Client: My target is peptide deformylase from the Parcubacteria group: MSSIKTEKTKKAKILPVIIHPNPILRRLSEEILLTELKEPEFQQLLLDIEETMLKKDGAGLAAPQIGKNIRLFVLALEKKTLFCLNPQITKRSWAKAVEEEGCLSVLNKKGEIIYAPVERCRRVNFMYWDEKGEKKKIAATDMLARVIQHELDHLDGVLFIDKIVAAEK

My starting design is an 80-residue minibinder: MSREELIDEILELMKDNFGGILPDEDGNVKLIKLSDRAHKYFGVGFNSEEMRKVLEKLSDENLEKIKKELEEEIEEEEEQ

Here is the predicted structure of the unmutated complex.
Amino acid sequence: MSSIKTEKTKKAKILPVIIHPNPILRRLSEEILLTELKEPEFQQLLLDIEETMLKKDGAGLAAPQIGKNIRLFVLALEKKTLFCLNPQITKRSWAKAVEEEGCLSVLNKKGEIIYAPVERCRRVNFMYWDEKGEKKKIAATDMLARVIQHELDHLDGVLFIDKIVAAEK
Amino acid sequence: MSREELIDEILELMKDNFGGILPDEDGNVKLIKLSDRAHKYFGVGFNSEEMRKVLEKLSDENLEKIKKELEEEIEEEEEQ
Repeated sequence: MSSIKTEKTKKAKILPVIIHPNPILRRLSEEILLTELKEPEFQQLLLDIEETMLKKDGAGLAAPQIGKNIRLFVLALEKKTLFCLNPQITKRSWAKAVEEEGCLSVLNKKGEIIYAPVERCRRVNFMYWDEKGEKKKIAATDMLARVIQHELDHLDGVLFIDKIVAAEK
Repeated sequence: MSREELIDEILELMKDNFGGILPDEDGNVKLIKLSDRAHKYFGVGFNSEEMRKVLEKLSDENLEKIKKELEEEIEEEEEQ
């Protein structure tokens, strides 16, 4: 590997966010081979998806939203970015809630984010591999459970607009 | 304090902190708090019953760690 290639992968880029109805958002994303973590191009992608999410003021961003159909999403935590590779929900509560959701990839004709009520499980057990290749588990409820389900759907080509329900009350 | 009282206290500290989570795979527990930007995209109703189910599976040691972490975050916010 050359020093030039290493220098190029250290600077984060802001990538275009893919907008519905672009077919990239509808493809099933492929699992990541963890040996790819060693590749400079993959490390660059991790920097880019993080920077794109932060600069676009997103709460999360799935790789299909930046044109990569791989099983990766990121979440904005208060103090850091959570990198979720090959994420999987291993348990879902019977209890569900309807709350509004919006998405950087779904805009109205004026370029504004569309919001709509969506039903999600209130609690999920969530497993993923982090950016160091370590397996992690999270028990998530309420907003985090909702965000995880929203981002995981992107990896399956599902947008929240597929799950719009009537508001309850 | 009883375990139930400890859980009740933790839930009260979490009441205004949307999206708190508890990673626990290797015997260590860490509070995860979503960025406030999540409110831009997601409406949320906090439901203490579901979080209670998560907390009830933790050891007393982990419950104390979570409470301490929440108290420290509150102190940091007040110092701003």

How does it sit?

Consultant: Every structure and binding effect here comes from computation, not measurement. On the binder's second helix, Arg37 and Lys40 form salt bridges with target Asp57, while Tyr41 lies against target residues including Gly58, Gly102 and Leu104. Binder Phe42 rests against target Glu101, Arg146, Val147 and His150. Binder Leu34, His39 and Val44 gather around target Met143, and the binder's third helix runs past target Arg123.

Client: The first step swaps binder loop residue Asn47, which leans on target Arg122 and hydrogen-bonds through its backbone to target Asp142. Should Asn47Ser be avoided?

Consultant: Not necessarily; it's predicted to be neutral. Serine keeps the backbone bond and hydrogen-bonds to Arg122, while binder Met51 loses contact with target Thr141. These changes may cancel out. The starting design remains the current lead.

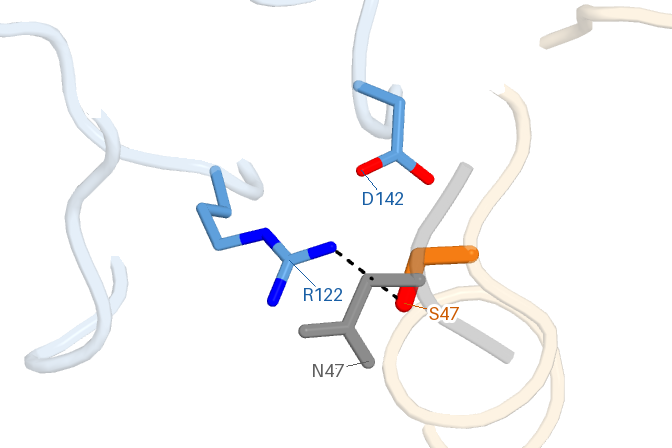
Asn47Ser beside target Arg122 and Asp142, with the old side chain gray, the new one orange and target residues blue. Throughout, dashed lines are the polar contacts of just the one model drawn; the description keeps to bonds found in a majority of the models.

Client: Binder Phe46, in the same loop, only grazes target Asp142. Before I order Phe46Gln, does it hurt binding?

Consultant: No, it's essentially neutral in the predictions, and isn't kept. Glutamine also just brushes Asp142, suggesting that the ring contributes little. Binder Ala38 loses contact with target Met143, and binder Asn47 its bond to Asp142, at no evident cost.

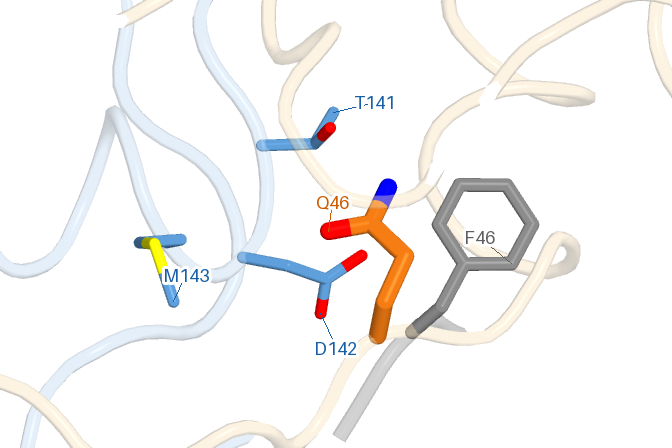
Phe46Gln with target Thr141, Asp142 and Met143.

Client: Binder Leu22 skims target Ile138, binder Glu25 has no lasting contact, and binder Lys53 lies against the similarly charged target Arg123. Does Leu22Asn/Glu25Thr/Lys53Asp push affinity up or down?

Consultant: Down, as modelled, so the current lead stays. Asp53 gains a salt bridge to Arg123, Asn22 only grazes target Lys136, Lys137 and Ile138, and Thr25 has no steady partner. The contacts don't explain the drop, and no single swap can be blamed.

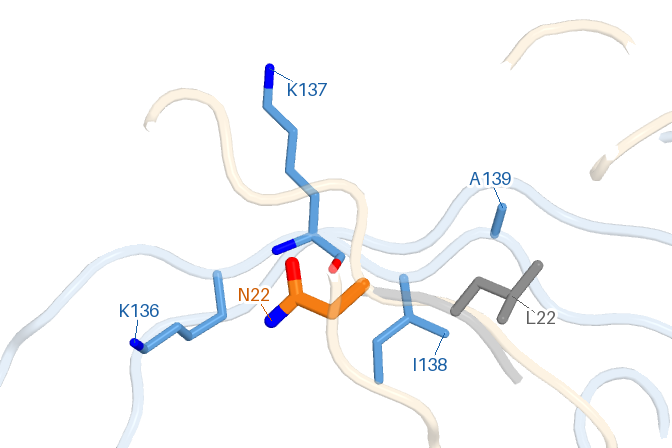
Leu22Asn with target Lys136, Lys137, Ile138 and Ala139.

Client: Binder Val44 touches target Met143, and binder Glu77 sits near another negative charge, target Glu78. With the unengaged binder Glu25 also swapped, is Glu25Ala/Val44Ala/Glu77Leu enhancing, neutral or detrimental?

Consultant: Neutral, by prediction, and not carried forward. Ala44 still reaches Met143, while Ala25 and Leu77 make no steady contact. The repulsion removed may have been minor.

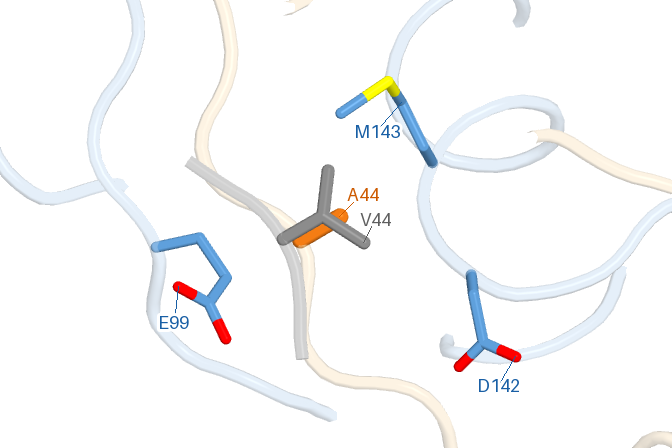
Val44Ala with target Glu99, Asp142 and Met143.

Client: Pro23, in the binder's first strand, hardly reaches target Lys137. Say what Pro23Ile does to the interaction.

Consultant: It's predicted to tighten it, and this becomes the current lead. Ile23 makes a backbone-to-backbone hydrogen bond with Lys137, on a target strand. Proline lacks an amide hydrogen and restricts the backbone, so strand-friendly isoleucine probably lets the two strands pair.

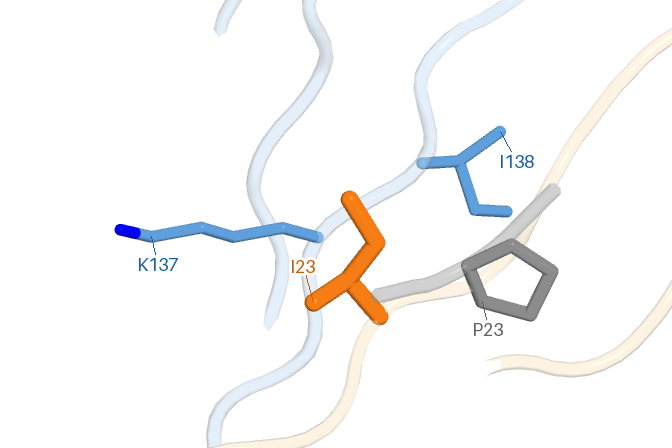
Pro23Ile with target Lys137 and Ile138.

Client: Binder loop residue Phe42 nestles among target Glu101, Arg146, Val147 and His150. My supervisor asks: is the Phe42Trp version a better binder than the current lead?

Consultant: No, it's predicted to be poorer, so phenylalanine stays. Tryptophan keeps those neighbors and adds target Met143. However, binder Arg37 loses its hydrogen bond to target Gly58, and binder Tyr41 comes away from target Gly58 and Ala59. The larger ring probably displaces the adjoining helix.

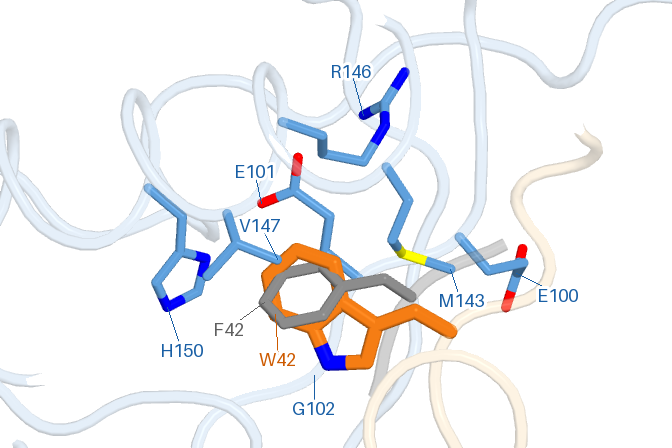
Phe42Trp with target Glu101, Met143, Arg146, Val147 and His150.

Client: Back to binder Val44, resting on target Met143. Should Val44Ile be avoided?

Consultant: Not necessarily; the computed effect is neutral, and valine stays. Isoleucine touches the same methionine, so its extra carbon seems to find nothing useful to fill.

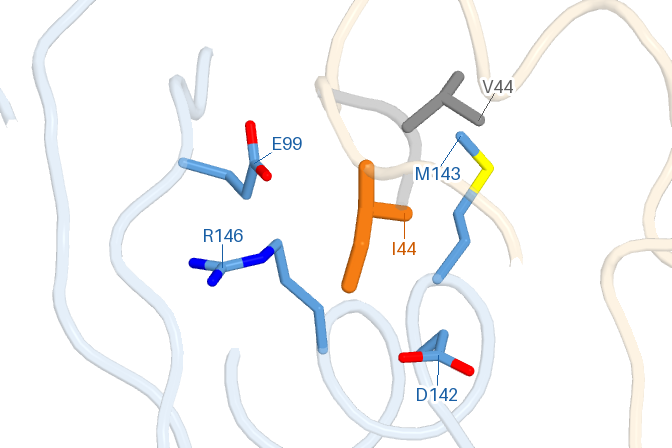
Val44Ile with target Glu99, Asp142, Met143 and Arg146.

Client: Binder loop residue Lys33 lies against target Glu78, sharing a salt bridge and a backbone hydrogen bond. Before Lys33Ser goes on the order sheet, does it hurt binding?

Consultant: No, predicted binding holds, and the current lead is unchanged. Serine loses the salt bridge but keeps the packing and backbone bond. Binder Glu25 gains a hydrogen bond to target Lys135, and binder Leu34 reaches target Val147. Either the charge pair matters little or these gains offset it.

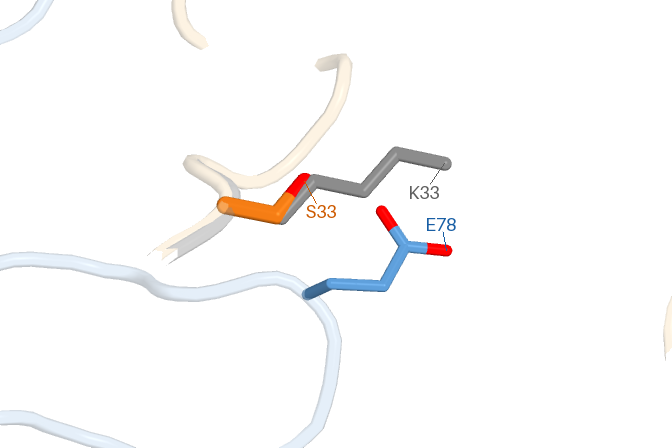
Lys33Ser with target Glu78.

Client: In the current lead, binder Leu22 lies against target Lys136 and Ile138. I'd welcome your opinion on whether Leu22Asn alone moves affinity up or down.

Consultant: Neither direction, the predictions suggest, so leucine stays. Asparagine trades that packing for a hydrogen bond to target Lys137's backbone, perhaps an even exchange, and binder Ser35 picks up target Leu77. This doesn't settle its role in the earlier triple swap, where the binder still has Pro23.

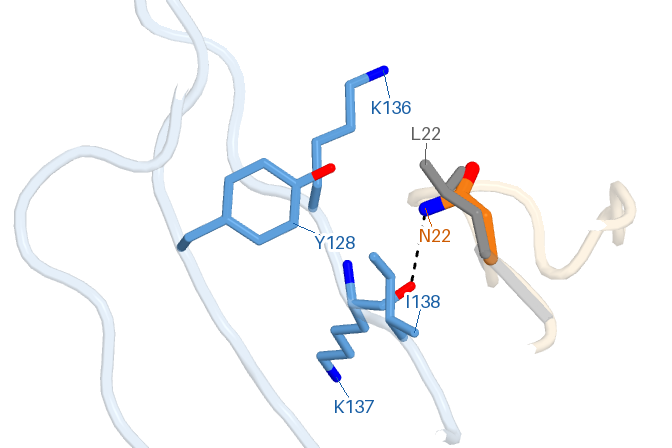
Leu22Asn with target Tyr128, Lys136, Lys137 and Ile138.

Client: Binder Lys40 forms a salt bridge with target Asp57, and its backbone bonds to target Tyr115. Classify Lys40Ala: enhancing, neutral or detrimental?

Consultant: Neutral, as computed, and not adopted. Alanine keeps the backbone bond only. The salt bridge may be dispensable because binder Arg37 already pairs with Asp57.

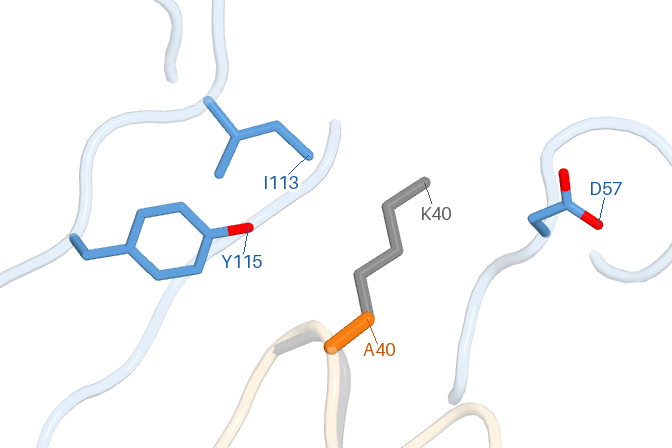
Lys40Ala with target Asp57, Ile113 and Tyr115.

Client: Glu69, on the binder's fourth helix, has no consistent contact with the target. What does Glu69Gln do to the interaction?

Consultant: It tightens the modelled interaction and joins the current lead. Gln69 has no steady partner either. Elsewhere, binder Phe18 meets target Met143, binder Glu73 no longer sits near target Glu78, and binder Glu50 loses packing against target Arg123. Less negative charge on this helix might help near Glu78, but no direct contact explains the gain.

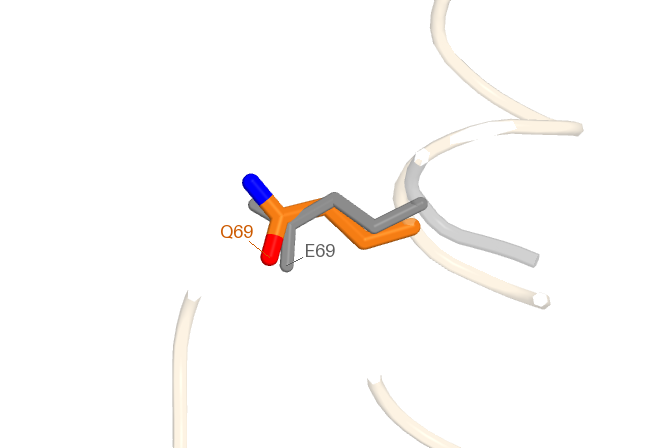
Glu69Gln, with no target residue close enough to be drawn.

Client: Binder Tyr41 touches target Asp57, Gly58, Ala59, Gly102, Leu104 and Ile113, hydrogen-bonding to the backbones of Asp57 and Gly102. Is the Tyr41Gln version a better binder than the current lead?

Consultant: No, it's expected to be poorer, and tyrosine stays. Glutamine touches Gly58 and bonds to the backbones of Ala59 and Gly102, but loses Asp57, Leu104 and Ile113. New hydrogen bonds apparently cannot replace the ring's broad packing and the hydroxyl's reach.

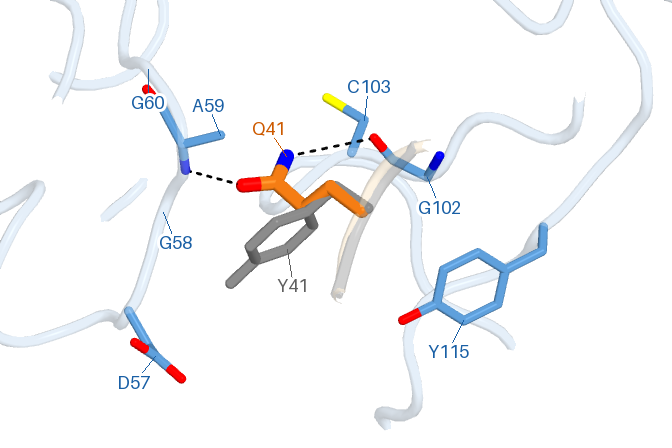
Tyr41Gln with target Asp57, Gly58, Ala59 and Gly102.

Client: Binder Ile23 pairs its backbone with target Lys137. Should the reversal, Ile23Pro, be avoided?

Consultant: Yes, predicted binding drops, so isoleucine is retained. Proline loses the hydrogen bond and merely brushes Lys137, and binder Glu25 and Val44 also shed contacts. Seeing the effect in both directions supports the strand-pairing explanation.

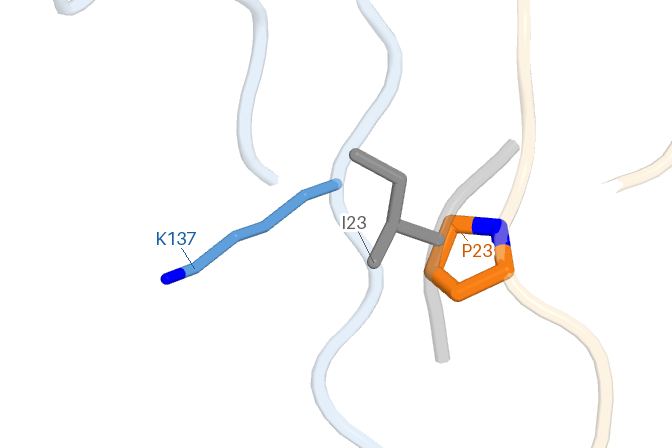
Ile23Pro with target Lys137.

Client: Binder Val44 now contacts target Glu99, Asp142 and Met143, while binder Gly45 and Phe46 just skim Asp142. Before I order Val44Ala/Gly45Lys/Phe46Pro, does it hurt binding?

Consultant: No, it's actually predicted to help, and becomes the current lead. Ala44 keeps only Met143, Lys45 grazes Glu99 and Asp142, and Pro46 grazes Asp142. Binder Asp24, Leu34 and Phe42 gain contacts with target Lys136, Val147 and Ala59, respectively, while binder Phe18 leaves Met143. Replacing glycine and adding proline may stiffen the loop, and lysine may suit its acidic neighbors, but this step isolates none of them.

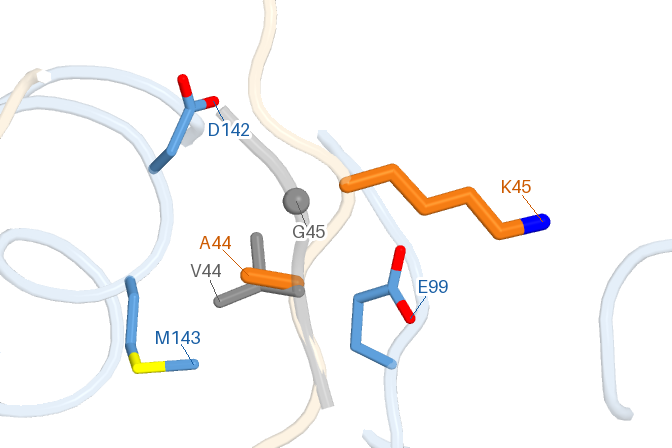
Val44Ala and Gly45Lys with target Glu99, Asp142 and Met143.

Client: Binder loop residue Glu25 now rests on target Lys135 and hydrogen-bonds to its backbone. Does Glu25Asp push affinity up or down?

Consultant: Neither, by prediction, so glutamate stays. The shorter aspartate scarcely reaches Lys135, which suggests that this contact adds little.

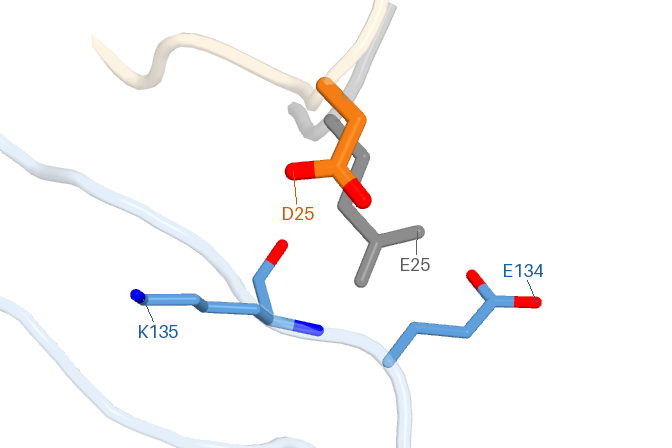
Glu25Asp with target Glu134 and Lys135.

Client: Which design is best overall?

Consultant: The one carrying Pro23Ile/Val44Ala/Gly45Lys/Phe46Pro/Glu69Gln. It's predicted to bind far better than the start, with a confidently modelled interface. Its sequence is: MSREELIDEILELMKDNFGGILIDEDGNVKLIKLSDRAHKYFGAKPNSEEMRKVLEKLSDENLEKIKKQLEEEIEEEEEQ

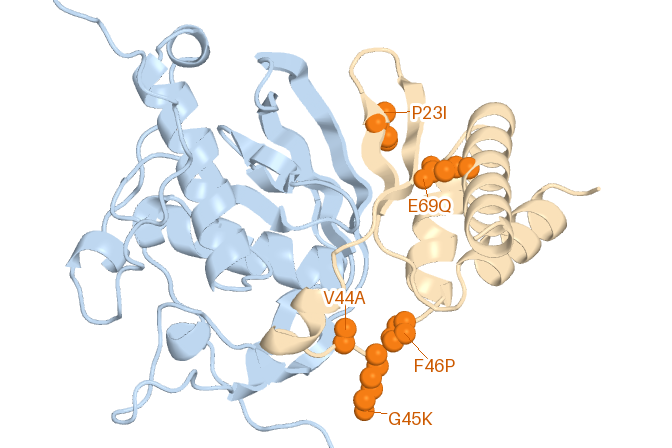
The final complex, with the target pale blue, the binder pale orange and side chains that differ from the start as orange spheres.

Client: So what does this target want from a binder?

Consultant: The predictions favor a fitted aromatic pair: binder Tyr41 spanning target Asp57 to Leu104 and Ile113, and binder Phe42 against target Val147 and His150. They also favor strand pairing, with binder Ile21 and Ile23 bonding to the backbones of target Ala139 and Lys137. Binder Ile32 and Leu34 supply hydrophobic contact around target Leu144, and binder Arg37 pairs with target Asp57, though no swap tests those three.

In the binder, the predictions support keeping Ala44, Lys45 and Pro46 as a set, along with Gln69. Positions 33, 40 and 47 tolerate the smaller side chains tried, each retaining its backbone bond. Avoid proline at 23, glutamine at 41, tryptophan at 42 and the Leu22Asn/Glu25Thr/Lys53Asp combination. Overall, backbone pairing and well-sized rings appear to matter more for predicted binding than the individual salt bridges tested.